The target is a DUF302 domain-containing protein from Halomonadaceae.

Target sequence: MRFLHLLAVATVGGLLSQPALAERDNGIEHLTSDTDFTTVVRQLNEALDDNGLNLMATVNHGQNAANNDLELAPTMTFIFGNPKAGTPMMQCQGSVALDLPQKMVVRETDEGVRLEWNDPHYLAERHGLESCDLPLDNIAGVLNDVAERAAK

Starting binder: MTAAEALEQLISTANQIIFYFQLIQYILNDTGNIEDLEQAIKDLEETIERFEEKREEFLEAAKQQ

Computed backbone of the complex, before any changes:
Amino acid sequence: MRFLHLLAVATVGGLLSQPALAERDNGIEHLTSDTDFTTVVRQLNEALDDNGLNLMATVNHGQNAANNDLELAPTMTFIFGNPKAGTPMMQCQGSVALDLPQKMVVRETDEGVRLEWNDPHYLAERHGLESCDLPLDNIAGVLNDVAERAAK
Amino acid sequence: MTAAEALEQLISTANQIIFYFQLIQYILNDTGNIEDLEQAIKDLEETIERFEEKREEFLEAAKQQ
């Protein structure tokens, strides 16, 4: 009699916690800016330079779509890095090169200009980097600082 | 600075030049706003000046290795 009530309570408690865990599984960090797209992408380039990050490529997805008569809201990907941070990660597990260099997407949405990037801790779990002593918190902090400066 | 490090900075500056052309292309295709275009062109010109400075730094570093 009491055994069945304990199972029901545990089941309800587990269901209430699952939405938060599912949201964290995708590894996408984000910010939304009220500043326009032109300003955000210019500020992102400046923030990368100010943080000593090398810009490696910019992909204008919006222009690529327009060149093919397809509609896409303004969307750019910035690919950037610092070999001093990225090389130790690849020495730990070479497969992480699939997700490096780091990148940030800037895209226009109905809610404002959105910046999105990979959480370095998510990448560490994906590629099995936990056994190496990597400065993941520092890397995450730099990415957050870059995004916040771009969003101002 | 080593020649390899100087070359990396030169390459990064070249990629920033490409970004500013992409920004100008975006502005033209979106609004054509003249103030935004003038700012992007100014930033491009400043970046070209930095590219020339980084080119000289690379040449000097390469001569000394």

All structures and binding effects described here come from computational prediction, not from laboratory measurement.

The first variant changes the binder's F to A at position 19, where the ring extends from helix 1 to the target's V41, N45, T58 and F78. Applied to this binder, the substitution is predicted to be detrimental to binding. No reliable binding arrangement emerges, probably because a methyl group cannot fill the ring's space. The starting binder remains the reference, the best design so far.

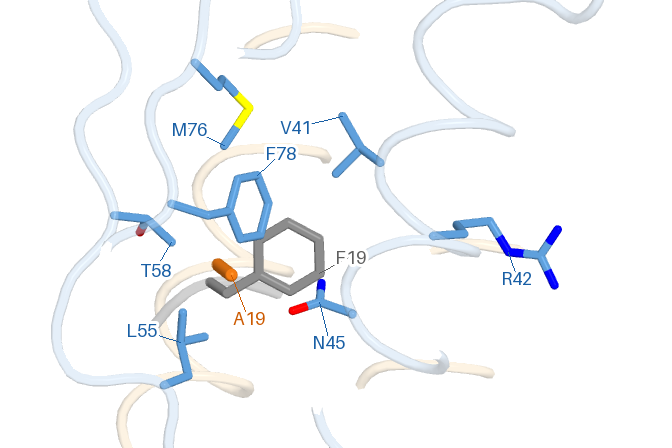
F to A at position 19, with the old side chain in gray, the new one in orange, and target residues including V41, N45 and F78 in blue. The close-ups each come from a single predicted structure, whose polar contacts are dashed; a bond that most other predictions lack is treated as absent in the text.

Next come S to Q at position 12 and Y to A at position 26, both in helix 1. S12 touches the target's N54 and hydrogen-bonds to its L55 backbone, while Y26 rests against the target's F37 and P74. The pair is expected to strengthen the complex and becomes the reference. Q12 only grazes N54 and A26 keeps F37, while the binder's Q16 gains a hydrogen bond to the target's N45. The helix may settle more favorably, though neither substitution can be credited alone.

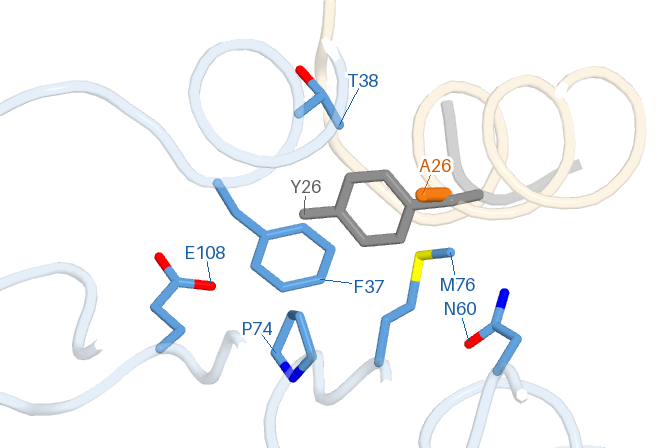
Y to A at position 26, with target residues including F37 and P74.

F to I at position 19 replaces a ring that now touches the target's V41, N45, L55 and F78. Predicted affinity is far lower than the reference's. The binder cannot be placed with confidence, suggesting that a branched hydrophobic side chain is a poor stand-in for a flat ring.

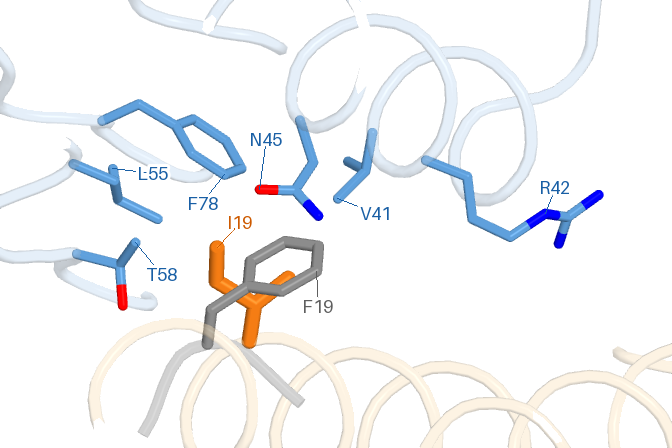
F to I at position 19, near the target's V41, N45, L55 and F78.

Another variant replaces the same ring through F to L at position 19, adding R to K at position 50, a helix 2 site without lasting target contact. Together they are predicted to be very detrimental to binding. L19 reaches the target's N45, L55, T58 and F78 but misses V41, and K50 stays unengaged. Losing the ring is the likelier cause, although it is not tested separately here.

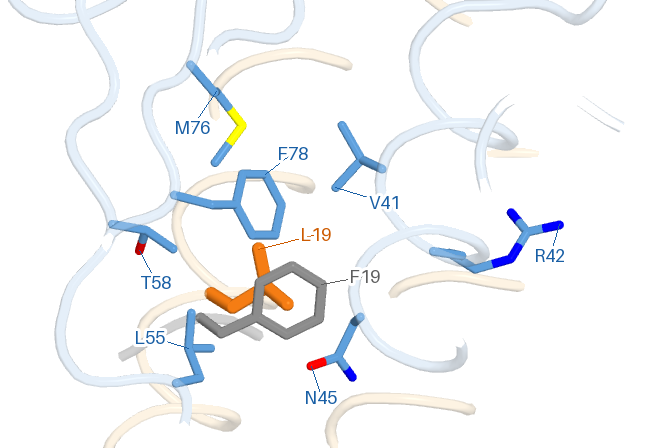
F to L at position 19, amid the target's V41, N45, L55, T58 and F78.

Q to S at position 16 shortens the helix 1 side chain that hydrogen-bonds to the target's N45. This is expected to weaken the complex, so Q16 stays. Serine finds no consistent partner, presumably because it is too short to span the gap.

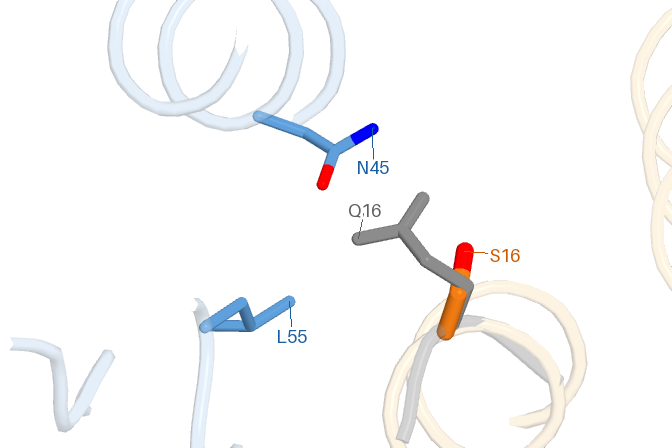
Q to S at position 16, beside the target's N45 and L55.

A to F at position 26 puts a ring where alanine touches the target's F37. Modelled affinity is lower than the reference's. F26 meets both F37 and P74, but the binder's F19 loses the target's V41, and its Q22 and Q25 lose contacts with the target's N60. Accommodating the ring may disturb the rest of the helix.

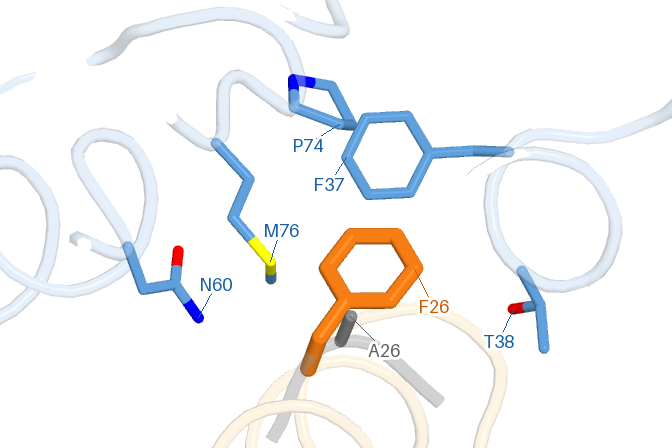
A to F at position 26, with the target's F37, N60 and P74.

The next variant combines Q to L at position 25 with D to N at position 30, both in helix 1. Q25 hydrogen-bonds to the target's N60 and touches its Q63, while D30 lies near the target's similarly negative D36. In this binder, the pair is predicted to benefit binding, and both substitutions enter the reference.

The new residues make only glancing contacts, L25 with the target's N60 and Q63, and N30 with its F37, T38 and P74. The binder's Q22 shifts its hydrogen bonding from the target's T58 to N60, and the binder's L23 meets the target's T38. Relief of charge repulsion is a plausible reason, but the two effects cannot be separated.

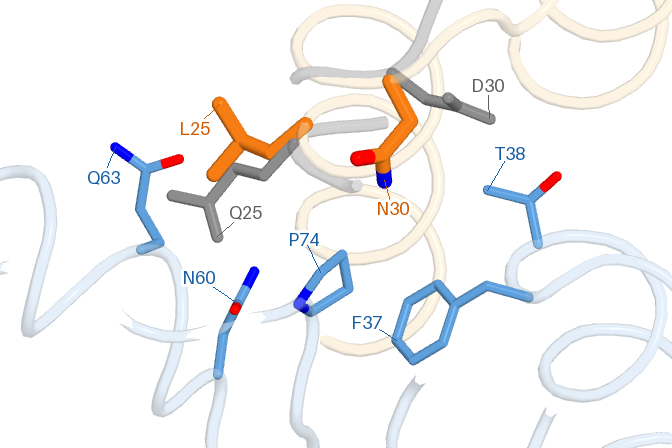
Q to L at position 25 and D to N at position 30, with the target's F37, T38, N60, Q63 and P74.

A to Y at position 26 restores the starting residue in place of the alanine touching the target's F37. This is expected to strengthen the complex, and the variant becomes the reference. Y26 lies against the target's F37, P74 and M76 and hydrogen-bonds to its E108. That bond may be what makes the ring worthwhile: phenylalanine lacks the necessary hydroxyl, and the starting tyrosine does not form it. The intervening substitutions may let tyrosine sit differently.

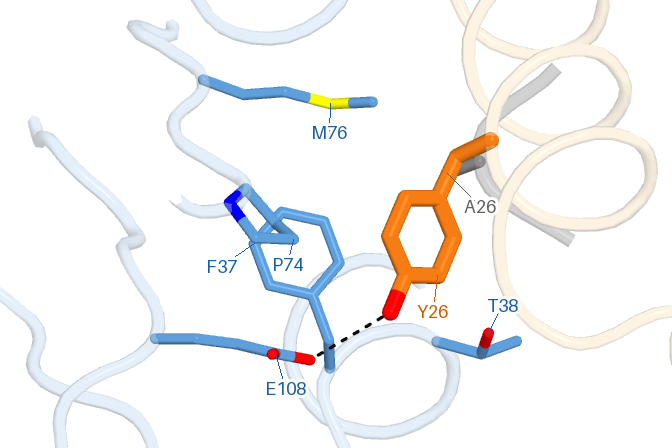
A to Y at position 26, near the target's F37, P74, M76 and E108.

Y to I at position 26 removes that ring and its hydroxyl, alongside Q to Y at position 39, where helix 2 brushes the target's R42. Computed affinity falls far below the reference's. I26 touches the target's F37, T38 and V41 but not P74, M76 or E108, while Y39 still only brushes R42. The lost tyrosine interactions are the likelier explanation, though either substitution could contribute.

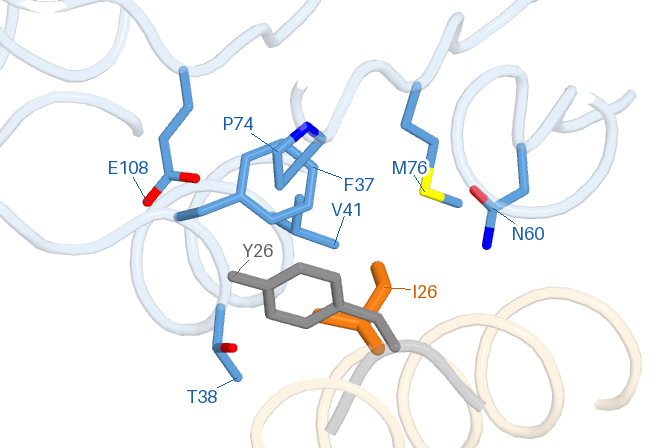
Y to I at position 26, with target residues including F37, V41, P74 and E108.

Q to R at position 16 comes with A to Q at position 40. Q16 hydrogen-bonds to the target's N45, and A40, in helix 2, just reaches the target's R42. Applied together, they are predicted to be highly detrimental to binding. R16 forms a salt bridge with the target's D49 instead, Q40 remains marginal, and the binder's D43 loses its salt bridge to R42. The new charge pair apparently does not repay these losses.

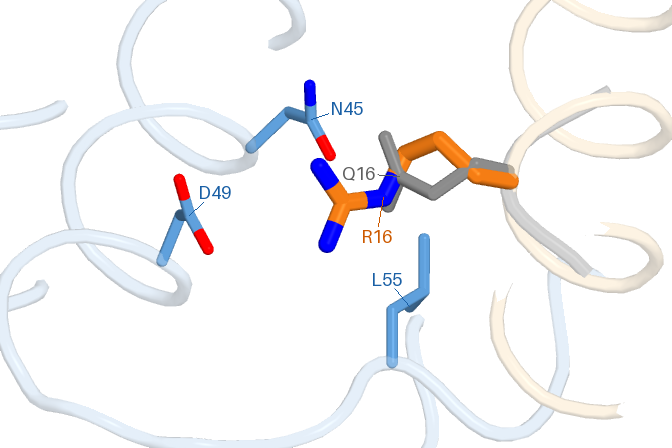
Q to R at position 16, beside the target's N45, D49 and L55.

Also in helix 2, Q to E at position 39 and D to E at position 43 alter a faint contact and a salt bridge, respectively, with the target's R42. The complex is expected to be about as strong as before, so the reference stands. E39 now rests against R42 and E43 preserves the bridge. Perhaps one acidic partner already satisfies this arginine.

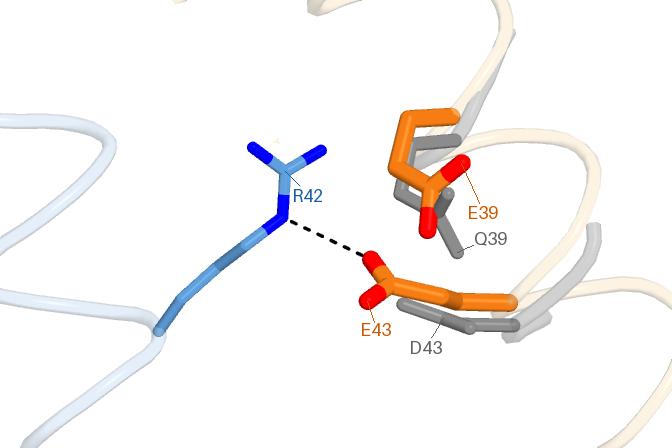
Q to E at position 39 and D to E at position 43, with the target's R42.

In helix 1, F to S at position 19 is paired with I to Y at position 27. F19 contacts the target's V41, N45, L55 and F78, and I27 leans on its T38. Predicted affinity is much lower than the reference's. There is no dependable bound structure to inspect, but a small polar serine probably suits the largely hydrophobic patch poorly. The effect of Y27 alone is unknown.

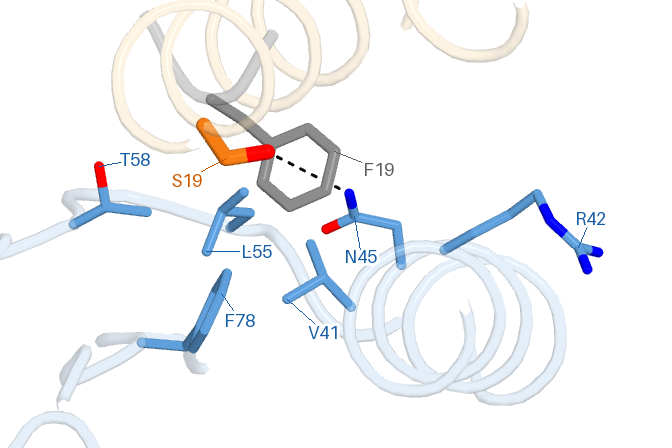
F to S at position 19, near the target's V41, N45, L55 and F78.

Q to E at position 9 adds a negative charge at a helix 1 site with no persistent target contact. The substitution is predicted to be neutral for binding and is not kept. E9 also finds no partner, which likely explains the indifference.

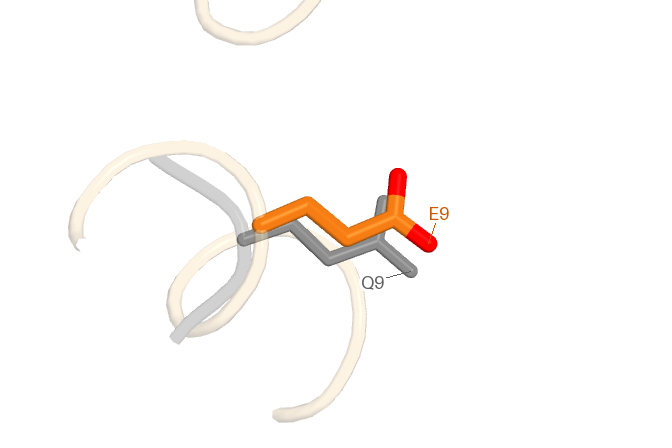
Q to E at position 9, with no target residue close enough to show.

K to E at position 42 reverses the charge of a helix 2 residue that does not consistently touch the target. This is expected to leave the complex essentially unchanged, and the reference holds. The glutamate is equally unengaged, probably too distant for its charge to matter.

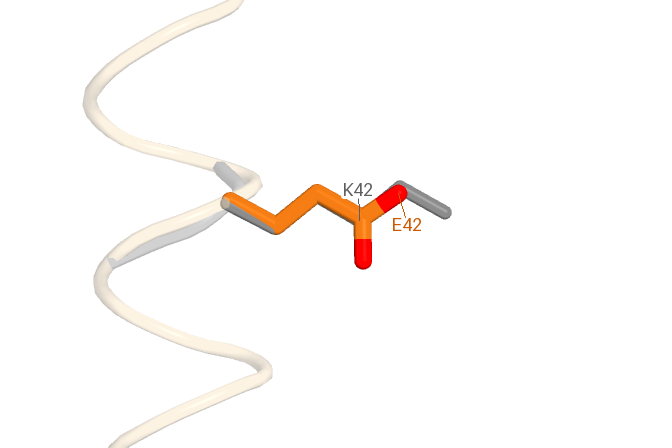
K to E at position 42, with no target residue nearby.

I to M at position 48 exchanges hydrophobic side chains at another helix 2 site outside the interface. Modelled affinity is similar to the reference's, so I48 stays. Methionine likewise makes no stable target contact and seems simply to be tolerated.

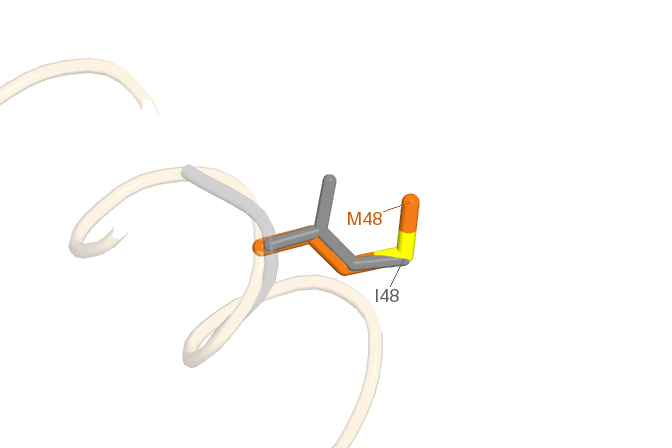
I to M at position 48, with no target residue in range.

F to T at position 19 is combined with Q to S at position 22. F19 sits among the target's V41, N45, L55 and F78, while Q22 touches its T58 and hydrogen-bonds to its N60. For this binder, the pair is predicted to be strongly detrimental to binding. The binder's placement becomes uncertain, which fits the earlier losses of the ring, although shortening Q22 may add to the damage.

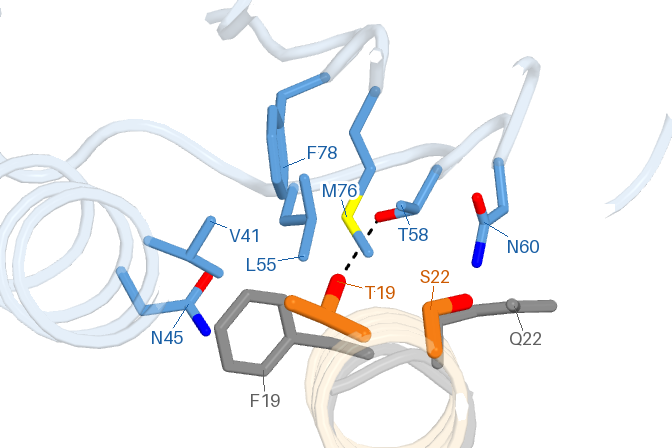
F to T at position 19 and Q to S at position 22, with target residues including V41, T58, N60 and F78.

The best design overall carries S to Q at position 12, Q to L at position 25 and D to N at position 30, with tyrosine restored at position 26. It is predicted to bind far better than the starting binder, through a confidently modelled interface.

Final binder: MTAAEALEQLIQTANQIIFYFQLILYILNNTGNIEDLEQAIKDLEETIERFEEKREEFLEAAKQQ

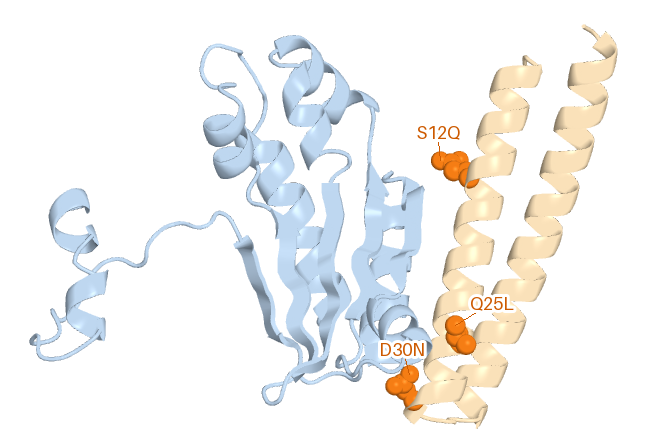
The final complex, with the target in pale blue, the binder in pale orange, and side chains that differ from the start as orange spheres.

Against this target, the predictions favor a helix bearing two aromatic anchors. Position 19 calls for phenylalanine against the target's V41, N45, L55 and F78. Position 26 favors tyrosine against the target's F37, P74 and M76, in a setting where its hydroxyl reaches E108.

Around these anchors, the favored binder hydrogen-bonds through the amides of Q16, Q22 and N29 to the target's N45, N60 and Q63, respectively. Its hydrophobic L23 and I27 cover the target's T38, and an acidic residue at position 43 pairs with the target's R42. L25 with an uncharged N30 is preferred to the original pair, while the substitutions tried at positions 9, 42 and 48 matter little.

The predictions argue against smaller, nonaromatic residues at position 19, against shortening Q16, and probably against a negative charge near the target's D36. They also caution against adding a ring or salt bridge at the expense of contacts already in place.